Interviewer: The target is a kinase inhibitor protein, or possibly one domain of it: MEKMRLTSPAFQDNGRIPARYTCDGDNMNPELRFENVPAGTKSLALVMEDPDAPNGLWVHWILWNIGPRVTTLVEQAEPREVVIGKNSWGHNQYGGPCPPSGSHRYIFRLYALDTTLDLAGTASKGQLDVAMQDHILAEASLTGLYGGG

The starting design is a 66-residue minibinder: RSPLYLKLYEIFSGYQPGLLDDPKYAAAFDKAAEIFIERNPEKYENLGPDFDDFAELVKLFREAAK

Predicted structure:
């Protein structure tokens, strides 16, 4: 059985994120594709974060209760029935790459869960992590790079 | 320093910690924040950080740091 994969037609893993999906363009999420989601999955969760923050990850986008048969999040997705949590700016939305200096890594992480989550959209990344504990069937990641320099 | 300046500093320092320890970038931030505050006087009473504020501040910072 092949491993779960997270990909985008907009950039390759460890490739550059096009400016369209950043603060230097239209600040919309890129298209994301989910492959080989395990049988038994009841929901998916997705987190986009900059891992280089010293006191924790800076969260750009965070979603849960994505349907288990969803295979694509389109550009500028506003899917119904998905919970969009607060990013590190405190907003329930996508906040694209916007590095003040240098090139940063932006990691999209996909989680396949054996349950749905009873979390309000005000929940933090930490609360999502606690709620996912012992429910994760598979994980996948996709890393993009972006720098304004 | 104004309350808005302090909020902008907190957002910026949270996103890229340590950057403003360099005096060049600290000066660039001060110039960027001054311009941002002049352009957005109604924001002085606000509000936690939002992305659009951060994005404008970053663009001003990048220009000031050239």

Where do they meet?

Designer: Mostly on target loops. Binder Tyr15 sits among target Trp58, Trp89 and Cys98 to Pro100, hydrogen bonding to His60 and Tyr106 on the target's strands. Binder Phe51 lies against target Cys23, Asn27, Trp89, Gly95, Gly96 and Cys98. Several binder side chains surround target Pro100, and binder Arg62 forms a salt bridge with target Asp24. All structures and outcomes here are computed predictions, with nothing measured experimentally.

Interviewer: What does G14M+P17M+F51W do to the binder?

Designer: It is predicted to be severely damaging. Originally, binder Gly14 grazes target Trp58, binder Pro17 rests on target Pro54, and binder Phe51 covers a broad patch. The mutant cannot be placed reliably, so crowding by the larger side chains is only a guess.

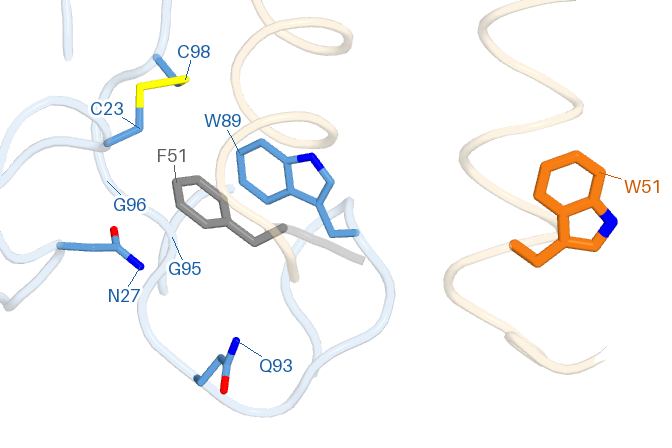
F51W is overlaid on the earlier pose, old side chain gray and new orange, with target residues including Asn27 and Trp89 in blue. Dashes in these pictures mark polar contacts in a single prediction; only those that persist from model to model count as bonds in the text.

Interviewer: And I11H+F12R+F51Q?

Designer: Expected affinity falls sharply, and no dependable pose emerges. Polar side chains replace hydrophobic ones near target Trp58, Pro100 and Trp89. That plausibly suits these rings poorly, though no single edit can be blamed.

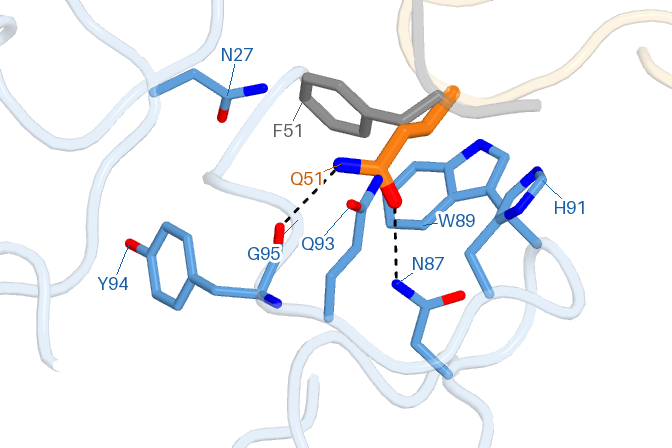
F51Q is shown with target residues including Asn27, Trp89 and His91.

Interviewer: What about Q16M+V58M+F61Q?

Designer: This is predicted to be tolerated, without gain, so the starting design stays. All three positions still touch target Pro100. Methionine cannot reproduce binder Gln16's hydrogen bonds to target Ser101 and His104, and binder Tyr15 loses target His60 and Trp89. New packing by binder Lys59 and Arg62 may compensate.

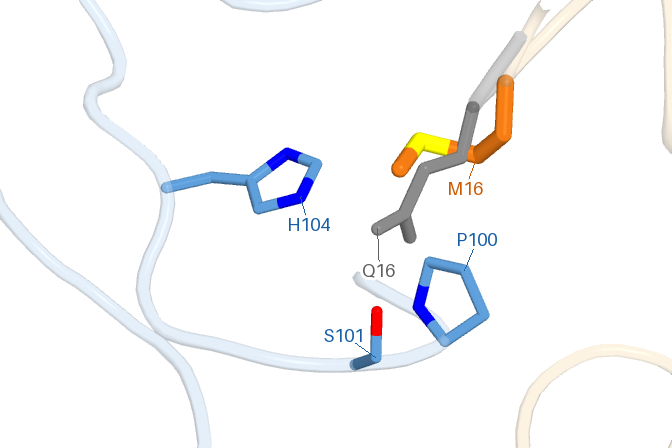
Q16M appears beside target Pro100, Ser101 and His104.

Interviewer: How does G14S+N40H fare?

Designer: It is expected to enhance affinity and becomes the best design so far. Binder Ser14, in helix 1, brushes target Pro54 as well as Trp58, while loop position 40 makes no lasting target contact. Binder Tyr15 trades target Cys98 for His104. Replacing flexible glycine may steady the helix, but neither edit is tested alone.

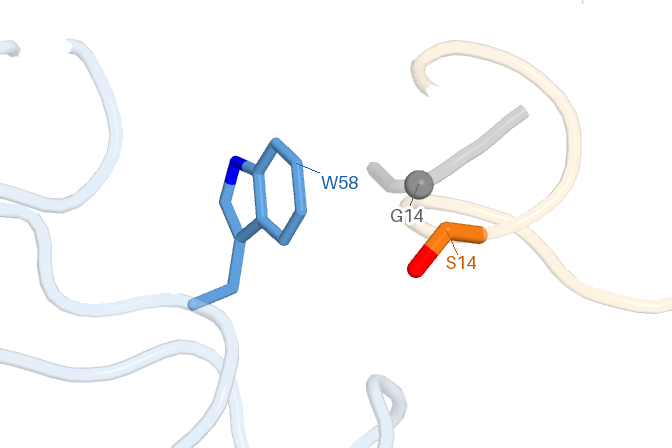
G14S is drawn next to target Trp58.

Interviewer: What does adding Y25A+F51Y+F54Y do?

Designer: Predicted affinity is essentially unchanged, and the edits are not kept. Binder Tyr51 gains hydrogen bonds to target Asn27 and the Gly96 backbone, and binder Tyr54 to the target's Cys98 backbone. Binder position 25 loses a faint touch on target Ser101. The new bonds may merely repay the cost of taking hydroxyls out of water.

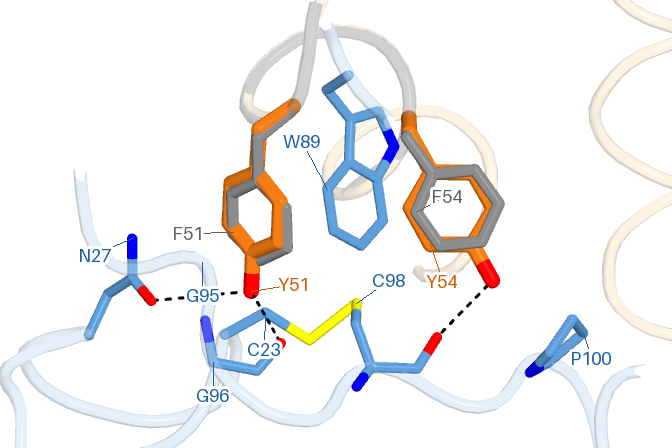
F51Y+F54Y is shown with target residues including Asn27, Trp89, Gly96 and Cys98.

Interviewer: And V58M by itself?

Designer: That is predicted to be damaging. The longer side chain in helix 3 reaches target Pro99 in addition to Cys98 and Pro100. Meanwhile binder Tyr15 leaves target His60 and Trp89 and bonds to the target's Cys98 backbone. Both Met58 mutants lose those contacts, suggesting that methionine displaces the tyrosine, though the earlier combination apparently absorbs the cost.

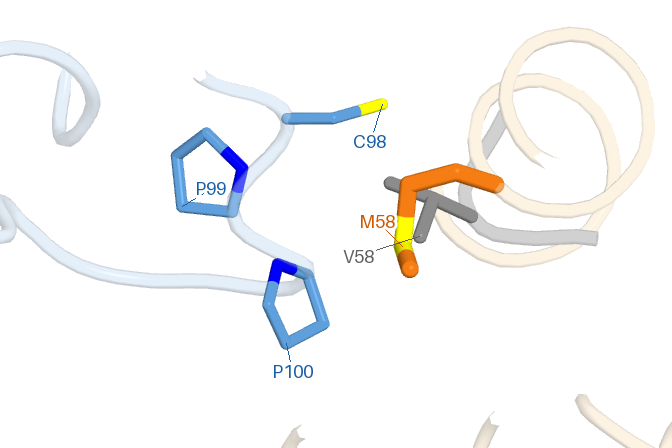
V58M appears with target Cys98, Pro99 and Pro100.

Interviewer: What happens with F12L?

Designer: The edit is predicted to be advantageous and is carried forward. Leucine in helix 1 meets target Pro100 as phenylalanine does, while binder Leu19 loses target Ser101. A smaller hydrophobic group may fit more comfortably, but the contacts do not establish why.

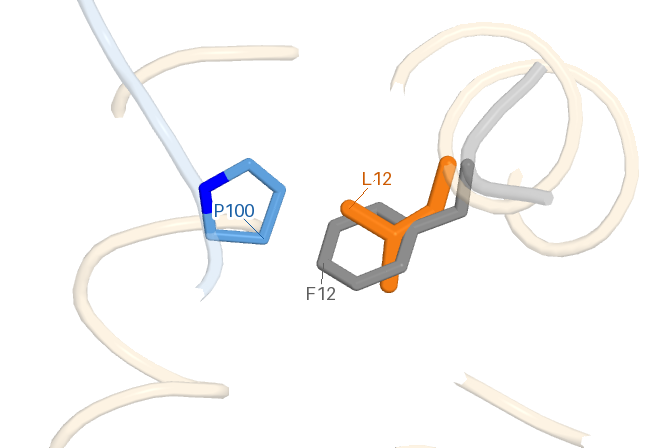
F12L is drawn against target Pro100.

Interviewer: And F61Y?

Designer: It is expected to reduce affinity. Either ring in helix 3 rests on target Pro100, and binder Ser14 gains contact with target Trp58, so the contacts leave the decline unexplained.

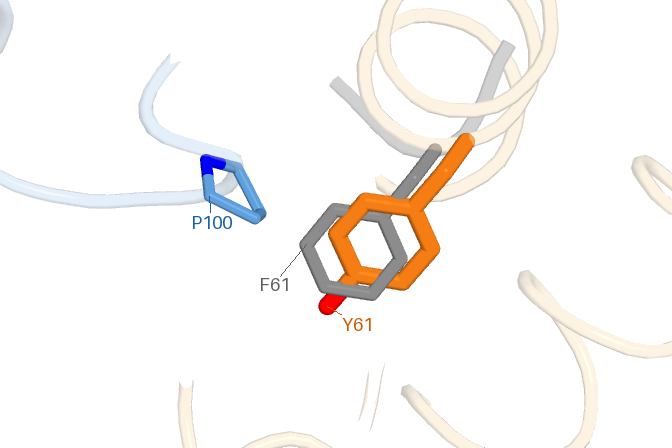
F61Y is shown beside target Pro100.

Interviewer: How about S14T+F51W+A55L?

Designer: A large loss of affinity is predicted. Binder Thr14 and Leu55 press more closely on target Trp58 and Cys23 respectively, and binder Trp51 keeps phenylalanine's partners. However, binder Ile11 loses target Trp58, and binder Asp50 loses target His91. Added bulk may lift neighbouring residues away.

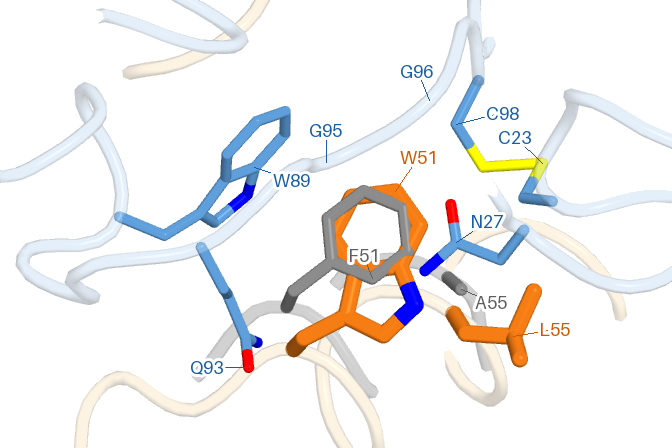
F51W+A55L appears among target residues including Cys23, Trp89 and Cys98.

Interviewer: What does L19E+F61H do?

Designer: It is predicted to be highly damaging, with no trustworthy pose. Binder Leu19 and Phe61 both cover target Pro100 in the best design so far. Charged glutamate and polar histidine are probably poorer company for that nonpolar ring.

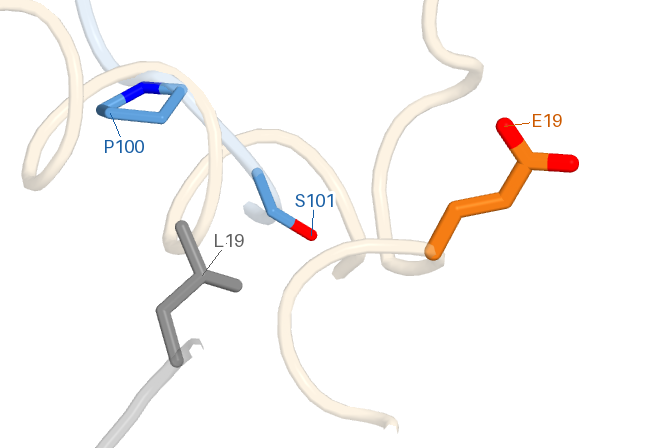
L19E is overlaid on the earlier pose near target Pro100 and Ser101.

Interviewer: And I11L+D50P?

Designer: Affinity is expected to drop. Binder position 11 now only skims target Trp58, and position 50 only skims target His91. Binder Tyr15 also swaps target His104 for Cys98. Altered branching in the helix or a stiffer loop could each loosen the fit.

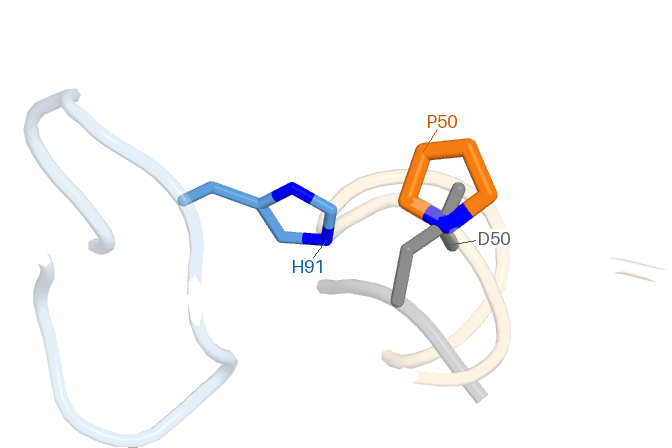
D50P is drawn with target His91.

Interviewer: What about Y15F?

Designer: This mutant is predicted to be damaging. Removing the hydroxyl eliminates the hydrogen bonds to target His60 and Tyr106. The ring keeps target Trp58 and Pro100 but loses its packing against His60, Trp89 and His104, suggesting that the hydroxyl also holds it in position.

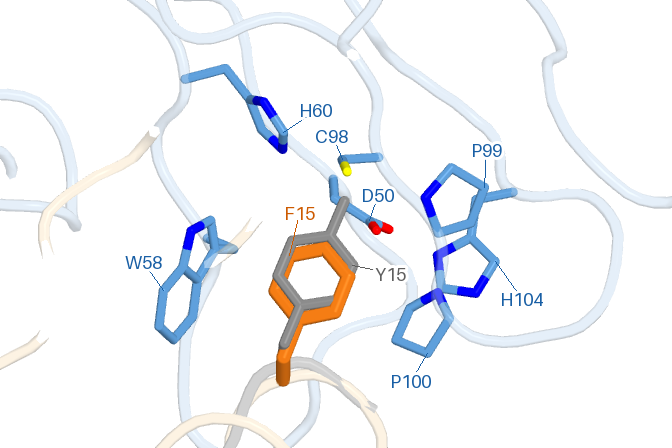
Y15F is shown among target residues including Trp58, His60, Pro100 and His104.

Interviewer: How does A27K+G48V+F61Y fare?

Designer: The combination is expected to enhance affinity, making it the best design so far. Binder Tyr61 retains the contact with target Pro100, while binder positions 27, in helix 2, and 48, in a loop, have no persistent target contact. Since F61Y alone is unfavourable, at least one of the other edits seems to matter, perhaps through the binder's own conformation.

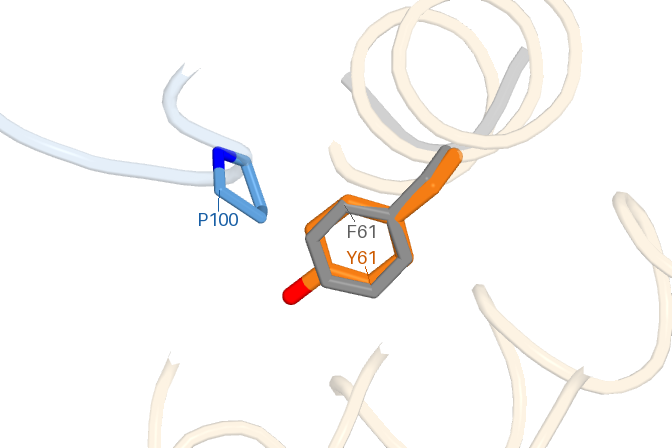
F61Y appears next to target Pro100.

Interviewer: And Y44D on top of that?

Designer: It is predicted to be strongly damaging. Neither side chain at this loop position engages the target, yet binder Ser14 loses its backbone hydrogen bond to target Trp58, and binder Tyr15 loses packing against target His60 and Trp89. Tyr44 may support the binder's fold.

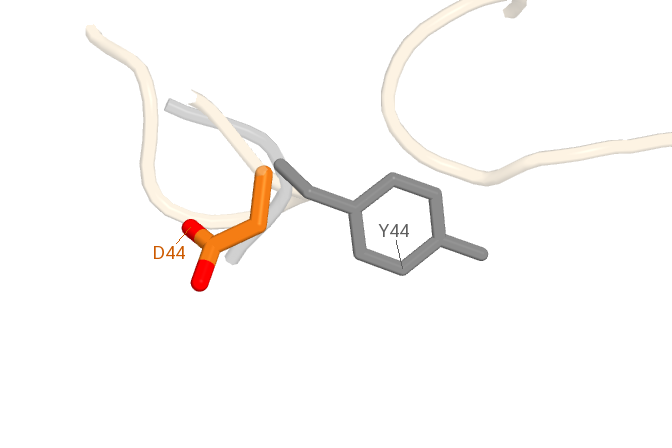
Y44D is shown with no target residue near enough to draw.

Interviewer: What about E38K+Y44D?

Designer: Reduced affinity is expected, though less drastically than with Y44D alone. Both positions stay off the interface, and binder Ala55 loses target Cys23. The charge reversal in helix 2 may partly offset the aspartate, but the contacts do not show how.

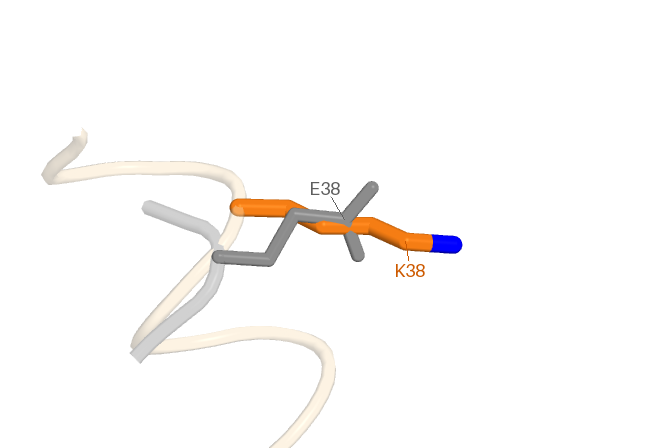
E38K is drawn without any nearby target residue.

Interviewer: And L4V+N46D?

Designer: The pair is predicted to be damaging. Neither position holds a target contact before or after, so the interface offers no explanation. Valine's lower preference for helices is one possibility, as position 4 lies in the binder's first helix.

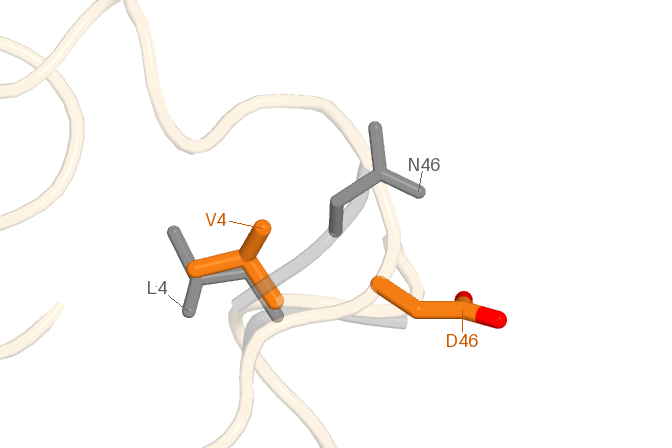
L4V+N46D appears with no target residue in range.

Interviewer: What does L4V+Y44D do?

Designer: It is expected to reduce affinity. Again the edited positions lie away from the target. Binder Ser14 exchanges its backbone hydrogen bond to target Trp58 for simple packing, and binder Tyr15 loses target His104, consistent with an indirect effect through the fold.

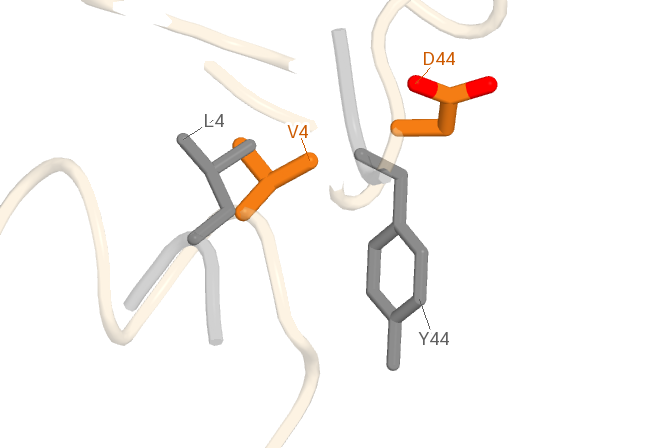
L4V+Y44D is shown, with the target too distant to draw.

Interviewer: And L12R+F51Y+V58L?

Designer: Severe damage is predicted, and the mutant has no reliable placement. Beforehand, binder Leu12 and Val58 both touch target Pro100. F51Y is tolerated in another combination, whereas both Arg12 mutants fare very poorly. That makes a charge beside the proline a suspect, although it is never isolated.

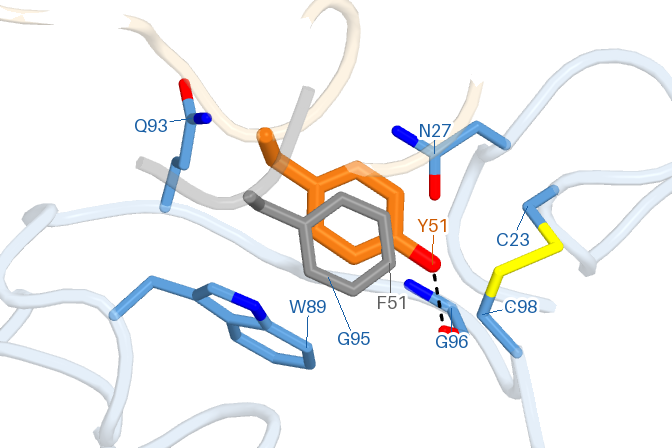
F51Y is drawn with target residues including Cys23, Asn27 and Trp89.

Interviewer: Which design comes out best overall?

Designer: The one carrying F12L+G14S+A27K+N40H+G48V+F61Y, which has a confidently modelled interface and is predicted to bind far better than the start: RSPLYLKLYEILSSYQPGLLDDPKYAKAFDKAAEIFIERHPEKYENLVPDFDDFAELVKLYREAAK

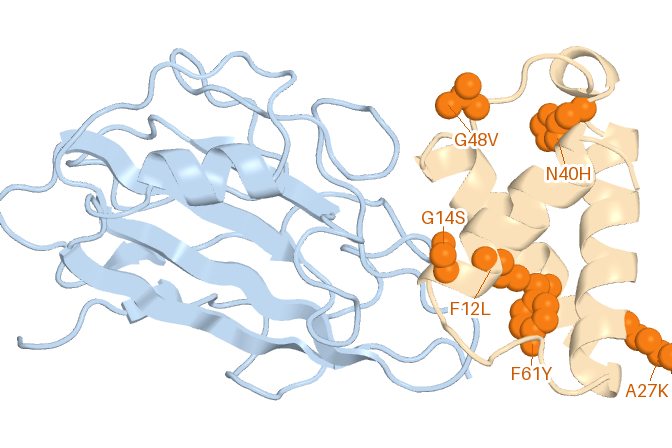
The whole final complex shows the target in pale blue and the binder in pale orange, with side chains changed from the start as orange spheres.

Interviewer: So what does this target want from a binder?

Designer: The predictions favour tyrosine at binder position 15, with its hydroxyl bonded to target His60 and Tyr106. They also favour a largely hydrophobic collar around target Pro100, formed by binder Leu12, Leu19, Val58 and an aromatic ring at 61, with leucine preferred over phenylalanine at 12. Binder Phe51 and Phe54 cover target Trp89 and Cys98, where tyrosines bring no evident gain, and binder Ile11 and Ser14 meet target Trp58.

The best model also keeps its polar links: binder Gln16 to target Ser101 and His104, binder Lys59 to the target's Cys23 backbone, and binder Arg62 to target Asp24. The last two are never varied, and Gln16 is replaceable in one combination.

The predictions disfavour mutants with charge at binder positions 12 or 19, or tryptophan or glutamine at 51, although that evidence comes from combined edits. Single edits argue against methionine at 58, phenylalanine at 15 and aspartate at 44, a position that appears to matter without touching the target.